# Mutating a nanobody against a bacterial cold shock domain

The target is a cold shock domain-containing protein from candidate phyla bacteria. The site covers a face of short strands, neighbouring acidic loops and the start of the C-terminal tail.

Target sequence: MIGSIKRLTDKGFGFIGVEGEEKDLFFHSSALVGVAFDELREGDAVSFETEDSDKGPRATNVQLASDDQSADADEDVA

Starting nanobody (124 residues): QVQLVESVGGLVQPGDSLRLSCAASGPRVGSYNRAWFRQVPGKEREFVSHISFTGGTYYADSVEGRFTISRDSAKRTVYLQMNTLAPEDTAAYYCAAKRGFPPNRYDPNEYESWGQGTLVTVSS

The predicted pose of the binder on its target:
Amino acid sequence: MIGSIKRLTDKGFGFIGVEGEEKDLFFHSSALVGVAFDELREGDAVSFETEDSDKGPRATNVQLASDDQSADADEDVA
Amino acid sequence: QVQLVESVGGLVQPGDSLRLSCAASGPRVGSYNRAWFRQVPGKEREFVSHISFTGGTYYADSVEGRFTISRDSAKRTVYLQMNTLAPEDTAAYYCAAKRGFPPNRYDPNEYESWGQGTLVTVSS
Repeated sequence: MIGSIKRLTDKGFGFIGVEGEEKDLFFHSSALVGVAFDELREGDAVSFETEDSDKGPRATNVQLASDDQSADADEDVA
Repeated sequence: QVQLVESVGGLVQPGDSLRLSCAASGPRVGSYNRAWFRQVPGKEREFVSHISFTGGTYYADSVEGRFTISRDSAKRTVYLQMNTLAPEDTAAYYCAAKRGFPPNRYDPNEYESWGQGTLVTVSS
């Protein structure tokens, strides 16, 4: 699934928005793959999977979308 | 924020085709929705087309079926293929970008970054 980072907290978790879904999806920083939590910003496109948990659904295998994963393609020129 | 640069527009005759491009630079280009707006002097900017970062495409009714928006992610460039141009399509065309899901993709005020604009003239 593809979504956008809606909110990041200073406690190591955040929320992913999905187009057409009313509820944002929780993720913990431990679910991140290939990106550090402090490198994320609101609005970043992410790919992820969902799983059920005792506290409700959450995102797993959260990583920058393929276009943003390519460091060569997204290198900051400024 | 990203920086956006449009291709040179042109002067064409009714029925002609023209393709505009909009190159983006900066961080996280793949997280941006991209759009085209156009403006006739004395009028507000008008929505033309939108491609979401998820790949969904949207068109104003006045251009649907004639214009096609597309994206080449490797070149960080969005295109607007304009076919069957008419004098009513004469305008300055602007590309725009918005990170994340916009509340209203049709509203120019939702967009964070803009190109400088390029003139397309369709002779009458």

All structures and binding outcomes here are computational estimates, with nothing measured in the lab. Numbering runs sequentially along each chain and follows no antibody scheme.

At the start, the nanobody's CDR1 reaches target Glu39, Asp44, Ala45, Leu64 and Asp68. CDR2 lies on target Ile2, Gly3, Ser4 and Ala45, while CDR3 meets Ser4, Val18, Glu19 and the stretch from Glu42 to Asp44. Each candidate adds mutations to the working design, meaning the best one so far, and is compared with it.

## CDR1 and its acidic surroundings

With R28I in place, predicted binding is far weaker than for the starting design. Binder Arg28 forms a salt bridge with target Asp44, hydrogen bonds to the Glu39 backbone and rests against Leu64 and Asp68. Isoleucine can supply neither polar interaction, which probably explains why the variant finds no reliable binding position.

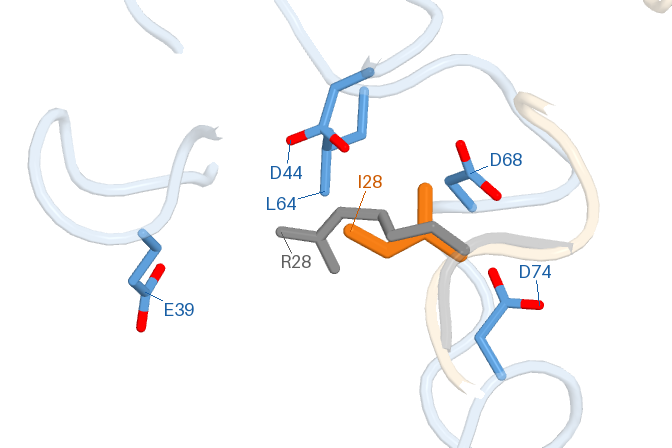
R28I overlaid on the earlier pose near target Glu39, Asp44 and Leu64, with the old side chain gray, the new one orange and target residues blue. In every panel, a dashed line is a polar contact in that particular model; some don't hold up in repeat predictions, and the text doesn't count them.

The G26N variant should bind much less tightly than the working design. Binder Gly26, in CDR1, has no consistent contact with the target, yet with asparagine there the complex cannot be modelled convincingly. Lost contacts don't explain this. Glycine may permit a backbone shape that the loop needs.

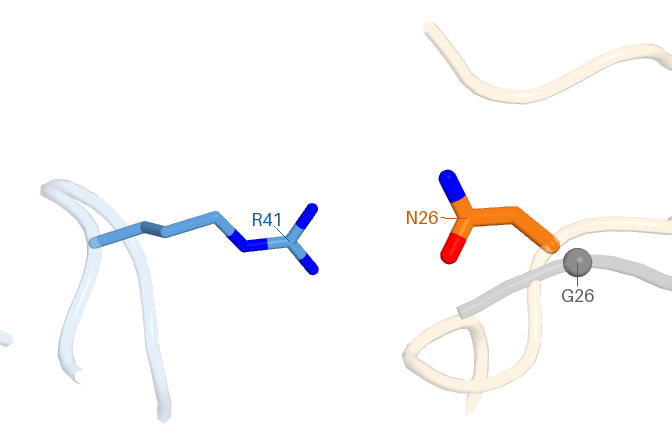
G26N with target Arg41.

So here's the deal with G30R+F101N: it is predicted to bind far worse. Binder Gly30 hydrogen bonds through its backbone to target Asp68, and Phe101 in CDR3 covers target Ser4, Val18 and Glu19. The double mutant has no dependable pose. Trading an aromatic ring for a small amide could cost packing, but either mutation might be responsible.

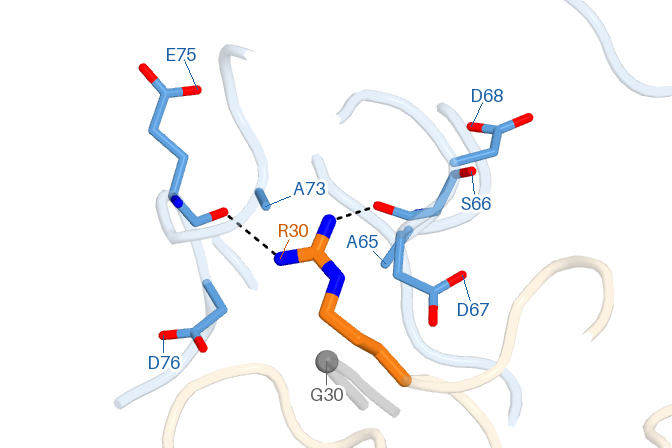
G30R with target Ser66, Asp67 and Asp68.

## Around target Asp44 and the edge of CDR1

The model says R99K greatly strengthens the interface. Binder Arg99, in CDR3, makes a salt bridge to target Asp44, hydrogen bonds to the Glu42 backbone and touches Gly43. Lysine keeps all of that and also packs against Asp44. Its slimmer tip may fit better beside an aspartate that binder Arg28 also uses, though the contact change is modest for so large a gain. R99K joins the working design.

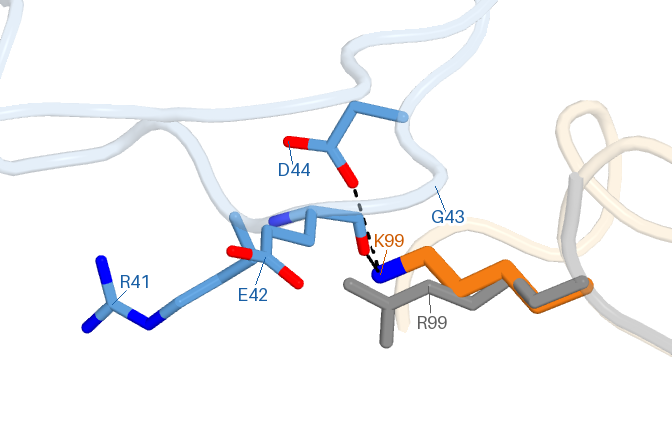
R99K with target Glu42, Gly43 and Asp44.

R28N gets a look next, and it severely impairs predicted binding. Asparagine can hydrogen bond, but it is neutral and much shorter than arginine, so it is unlikely to span target Glu39 and Asp44. No trustworthy pose emerges, suggesting that polarity alone is insufficient here.

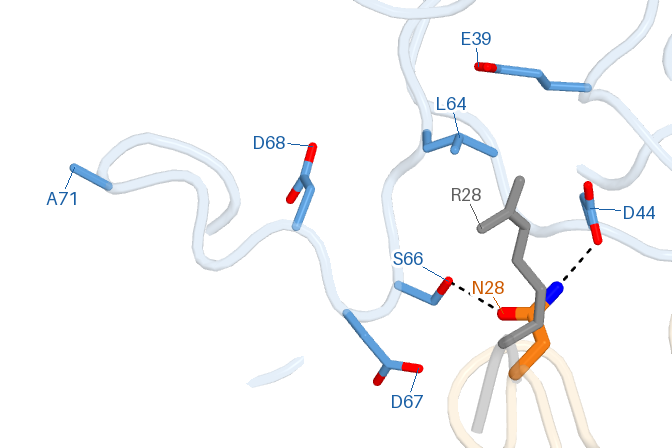
R28N with target Glu39, Asp44 and Leu64.

Here R28Y is examined, and modelled binding is sharply diminished. Tyrosine offers length and a hydroxyl, but cannot replace the salt bridge to target Asp44, and the docking is again uncertain. Aliphatic, amide and aromatic replacements all fare badly, which points to arginine's combination of charge and reach.

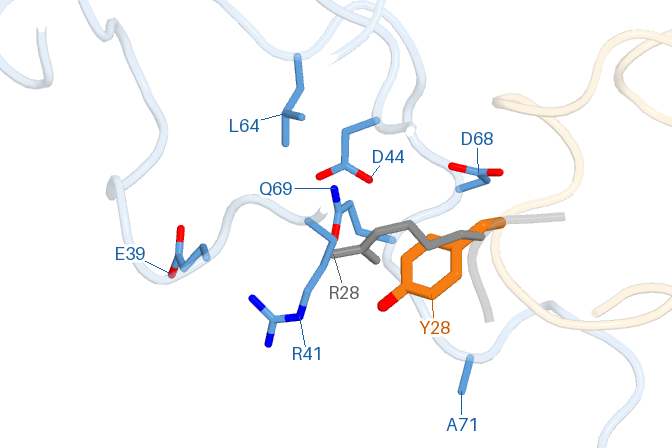
R28Y with target Glu39, Asp44, Leu64 and Asp68.

With G26E in place, binding is expected to be far weaker. In the working design, binder Gly26 only grazes target Asp74, and the glutamate variant yields no credible complex. Repulsion from the acidic tail might contribute, but neutral asparagine is just as unwelcome, so losing glycine's backbone freedom is the likelier shared cause.

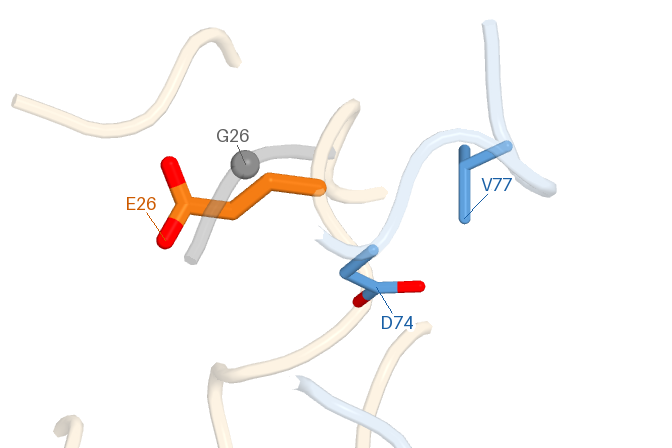
G26E overlaid on the earlier pose, with target Asp74 and Val77.

## The strand face and the Glu19 loop

The F53I variant should bind more tightly than the working design. Binder Phe53, in CDR2, spreads across target Ile2, Gly3, Ser4 and Ala45, whereas isoleucine touches only Ile2 and Ala45. Meanwhile, binder Ser52 and Thr54 gain hydrogen bonds to target Glu19, and Phe101 picks up Gly3. The smaller hydrophobic side chain seems to let its neighbours settle closer. F53I is carried forward alongside R99K.

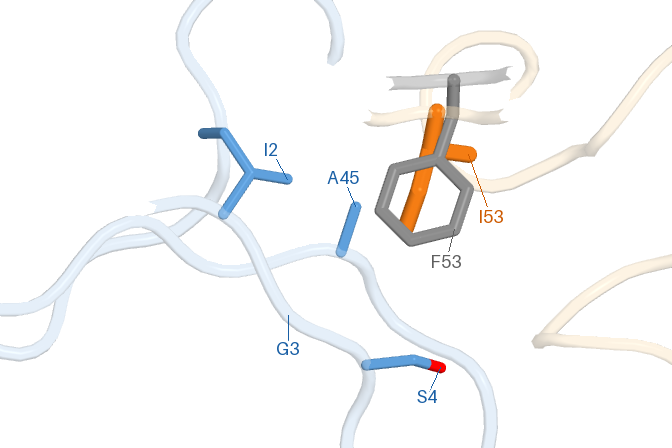
F53I with target Ile2, Gly3, Ser4 and Ala45.

The deal with S31Y is that it binds far worse in the prediction. Binder Ser31 sits against target Asp44 and Ala45, hydrogen bonding to the Ala45 backbone and to Asp68. Tyrosine keeps the packing but exchanges those bonds for one to the Ala65 backbone. The nanobody shifts, its Arg28 stops packing against Asp44 and Asp68, and its Ile53 leaves Ile2. The ring is probably too bulky for this spot.

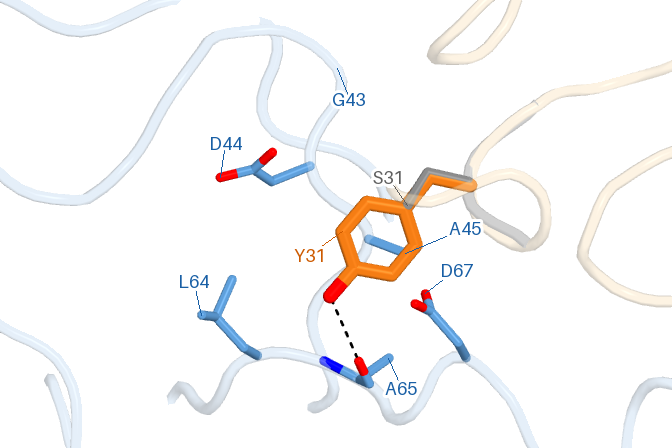
S31Y with target Asp44, Ala45 and Ala65, the old binder overlaid on the new pose.

According to the model, S52P+F101Y badly weakens the interface. Proline removes binder Ser52's hydrogen bond to target Glu19. Tyr101 touches only Glu19, where phenylalanine also covered Gly3, Ser4, Gly17 and Val18. Binder Ile53 loses its packing and Tyr58 its bond to Glu19, although Ser31 gains a backbone bond to target Asp68. Proline may distort CDR2, but the two mutations' effects can't be separated.

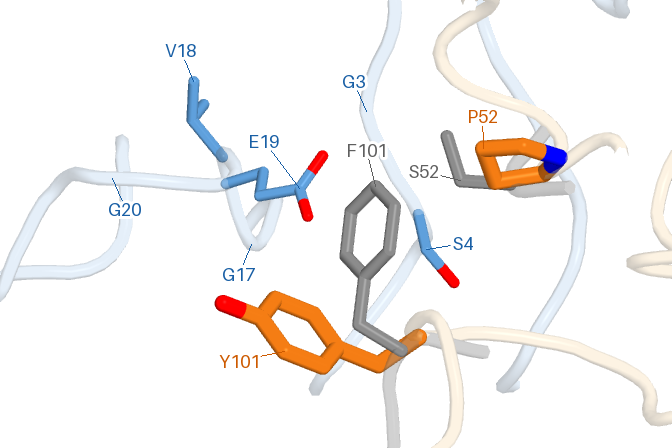
S52P+F101Y with target Ser4, Val18 and Glu19.

A look at G100W shows heavily impaired binding in the prediction. Binder Gly100 lies between two CDR3 contact residues, Lys99 and Phe101, and just brushes target Ser4 and Gly43. With tryptophan, no convincing arrangement of the two proteins appears. There is probably too little room for an indole, or the loop needs glycine to turn.

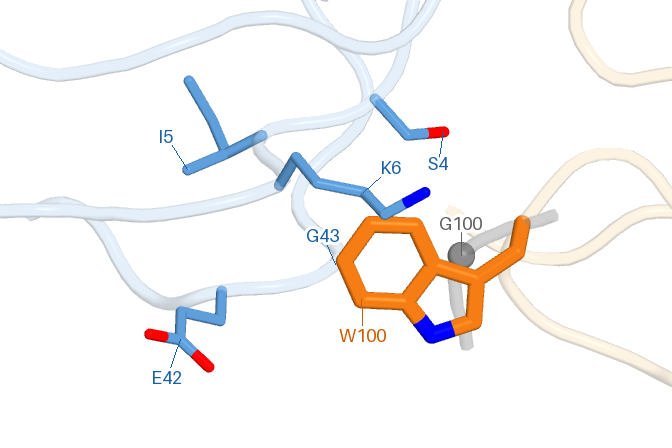
G100W with target Ser4, Glu42 and Gly43.

## CDR1 and CDR2 on either side of the site

Here G30L+G56R is examined, and predicted binding is enhanced. Binder Leu30 packs against target Ser66, replacing glycine's backbone bond to Asp68. In CDR2, Gly56 had no lasting contact, while Arg56 lies along target Glu19 and hydrogen bonds to its backbone.

The nanobody also repositions, giving up the contacts of its Arg28 and Ser31 with target Asp68 and the salt bridge from its Arg105 to Glu19. Those interactions appear dispensable in the new pose. Neither mutation can be credited alone, and both enter the working design.

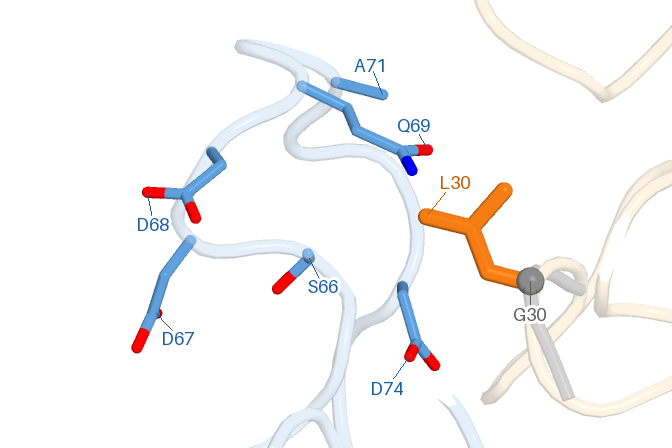
G30L with target Ser66, Asp68 and Gln69.

With I53F in place, computed binding is far weaker than for the working design. Restoring phenylalanine brings back contact with target Gly3 and Ser4, in addition to Ile2 and Ala45. CDR1 gains contacts too, with binder Arg28 and Val29 reaching target Asp68 and Leu30 reaching Ala65. These additions don't explain the drop, but the result agrees with the earlier preference for isoleucine. Touching more of the target need not mean fitting it better.

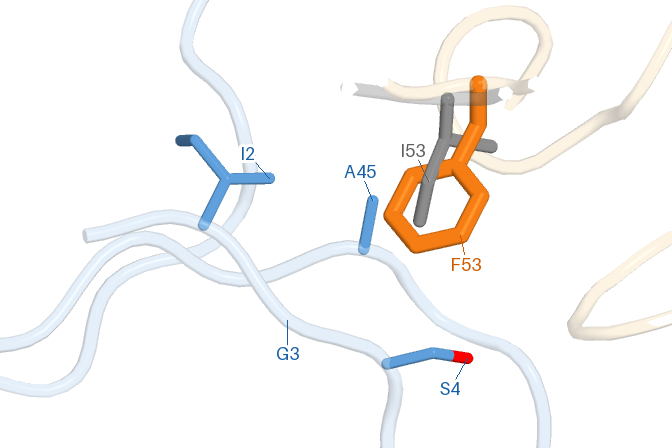
I53F with target Ile2, Gly3, Ser4 and Ala45.

The I53F+F101Y variant is expected to bind much less tightly. Binder Phe53 again covers the wider strand patch. Tyr101 keeps phenylalanine's contacts with target Ser4, Val18 and Glu19, and adds Gly17 and a hydrogen bond to the Glu19 backbone. Since I53F alone is already very unfavorable, this shows only that tyrosine doesn't rescue it.

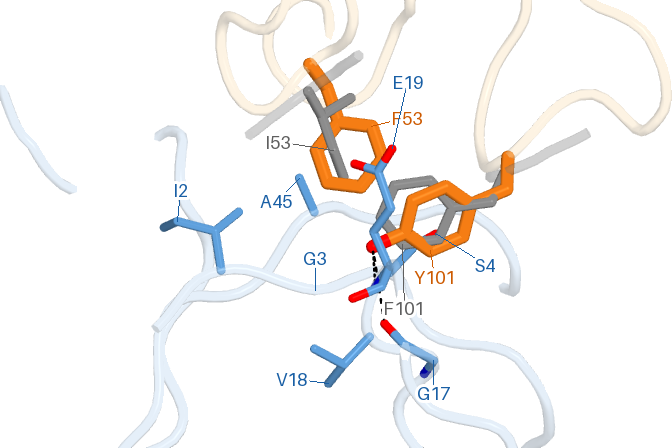
I53F+F101Y with target Ile2, Ser4, Val18, Glu19 and Ala45.

As for I53R, the deal is far worse predicted binding. Binder Ile53 rests on the nonpolar side chains of target Ile2 and Ala45, and arginine leaves the complex without a reliable pose. A long, charged residue probably suits this patch poorly, however acidic the target is overall. Together with the phenylalanine results, this suggests a need for something compact and hydrophobic.

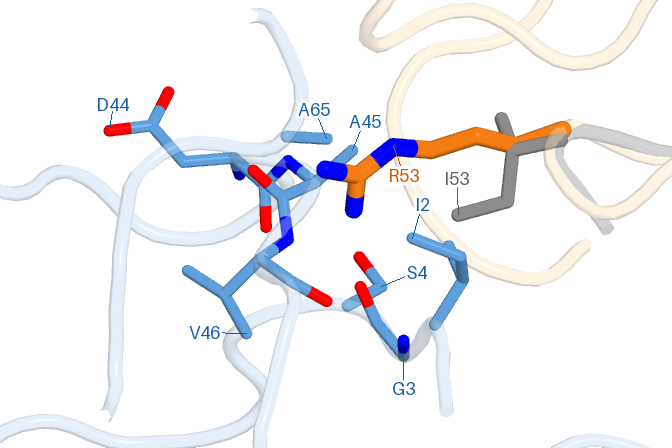
I53R overlaid on the earlier pose, with target Ile2, Ser4 and Ala45.

The model says S52R weakens the interface a great deal. Binder Ser52's hydrogen bond to target Glu19 gives way to packing and a salt bridge, and binder Arg56 forms a salt bridge there as well. However, Phe101 loses contact with target Val18 and Glu19. The arginine may crowd the ring off that loop, costing more than the charge pairs return.

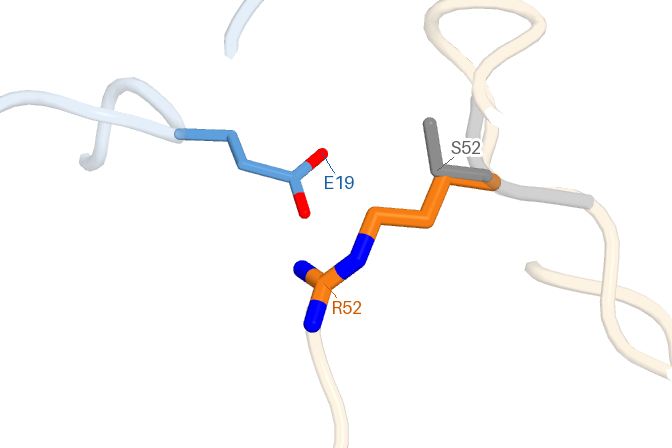
S52R with target Glu19.

## What this target wants from a binder

The best design overall is G30L+F53I+G56R+R99K. It is predicted to bind far better than the starting nanobody, with a confidently modelled interface.

Final sequence: QVQLVESVGGLVQPGDSLRLSCAASGPRVLSYNRAWFRQVPGKEREFVSHISITGRTYYADSVEGRFTISRDSAKRTVYLQMNTLAPEDTAAYYCAAKKGFPPNRYDPNEYESWGQGTLVTVSS

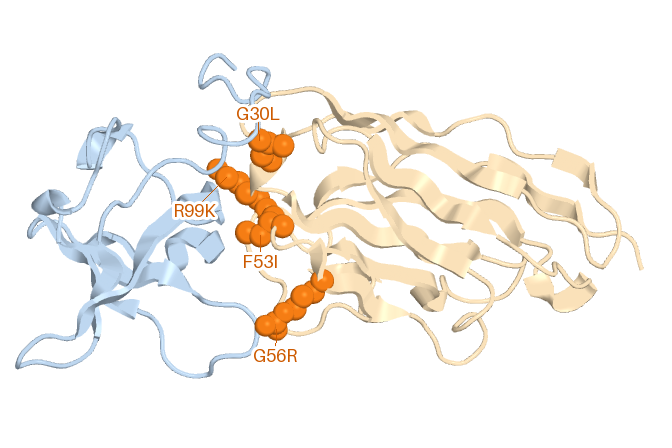
The whole final complex, with the target pale blue, the binder pale orange and side chains that differ from the start as orange spheres.

The predictions favor two positive charges at target Asp44: binder Arg28, which also reaches the Glu39 backbone and Leu64, and lysine in preference to arginine at 99. Beside them, a small serine at 31 bonds to the target's Ala45 backbone.

On the strand face, they favor compact, hydrophobic Ile53 against target Ile2 and Ala45. Phe101 covers target Ser4, Val18 and Glu19, though it is never replaced on its own. Target Glu19 takes hydrogen bonds from the hydroxyls of binder Ser52, Thr54 and Tyr58. Arg56 on that glutamate's backbone and Leu30 on target Ser66 are supported as a pair.

The predictions argue against replacing the binder's glycines at 26 and 100, removing the charge at 28, or putting bulky side chains at 31, 52 and 53. Even on this acidic target, extra positive charge appears useful only where it fits without displacing the neighbouring packing.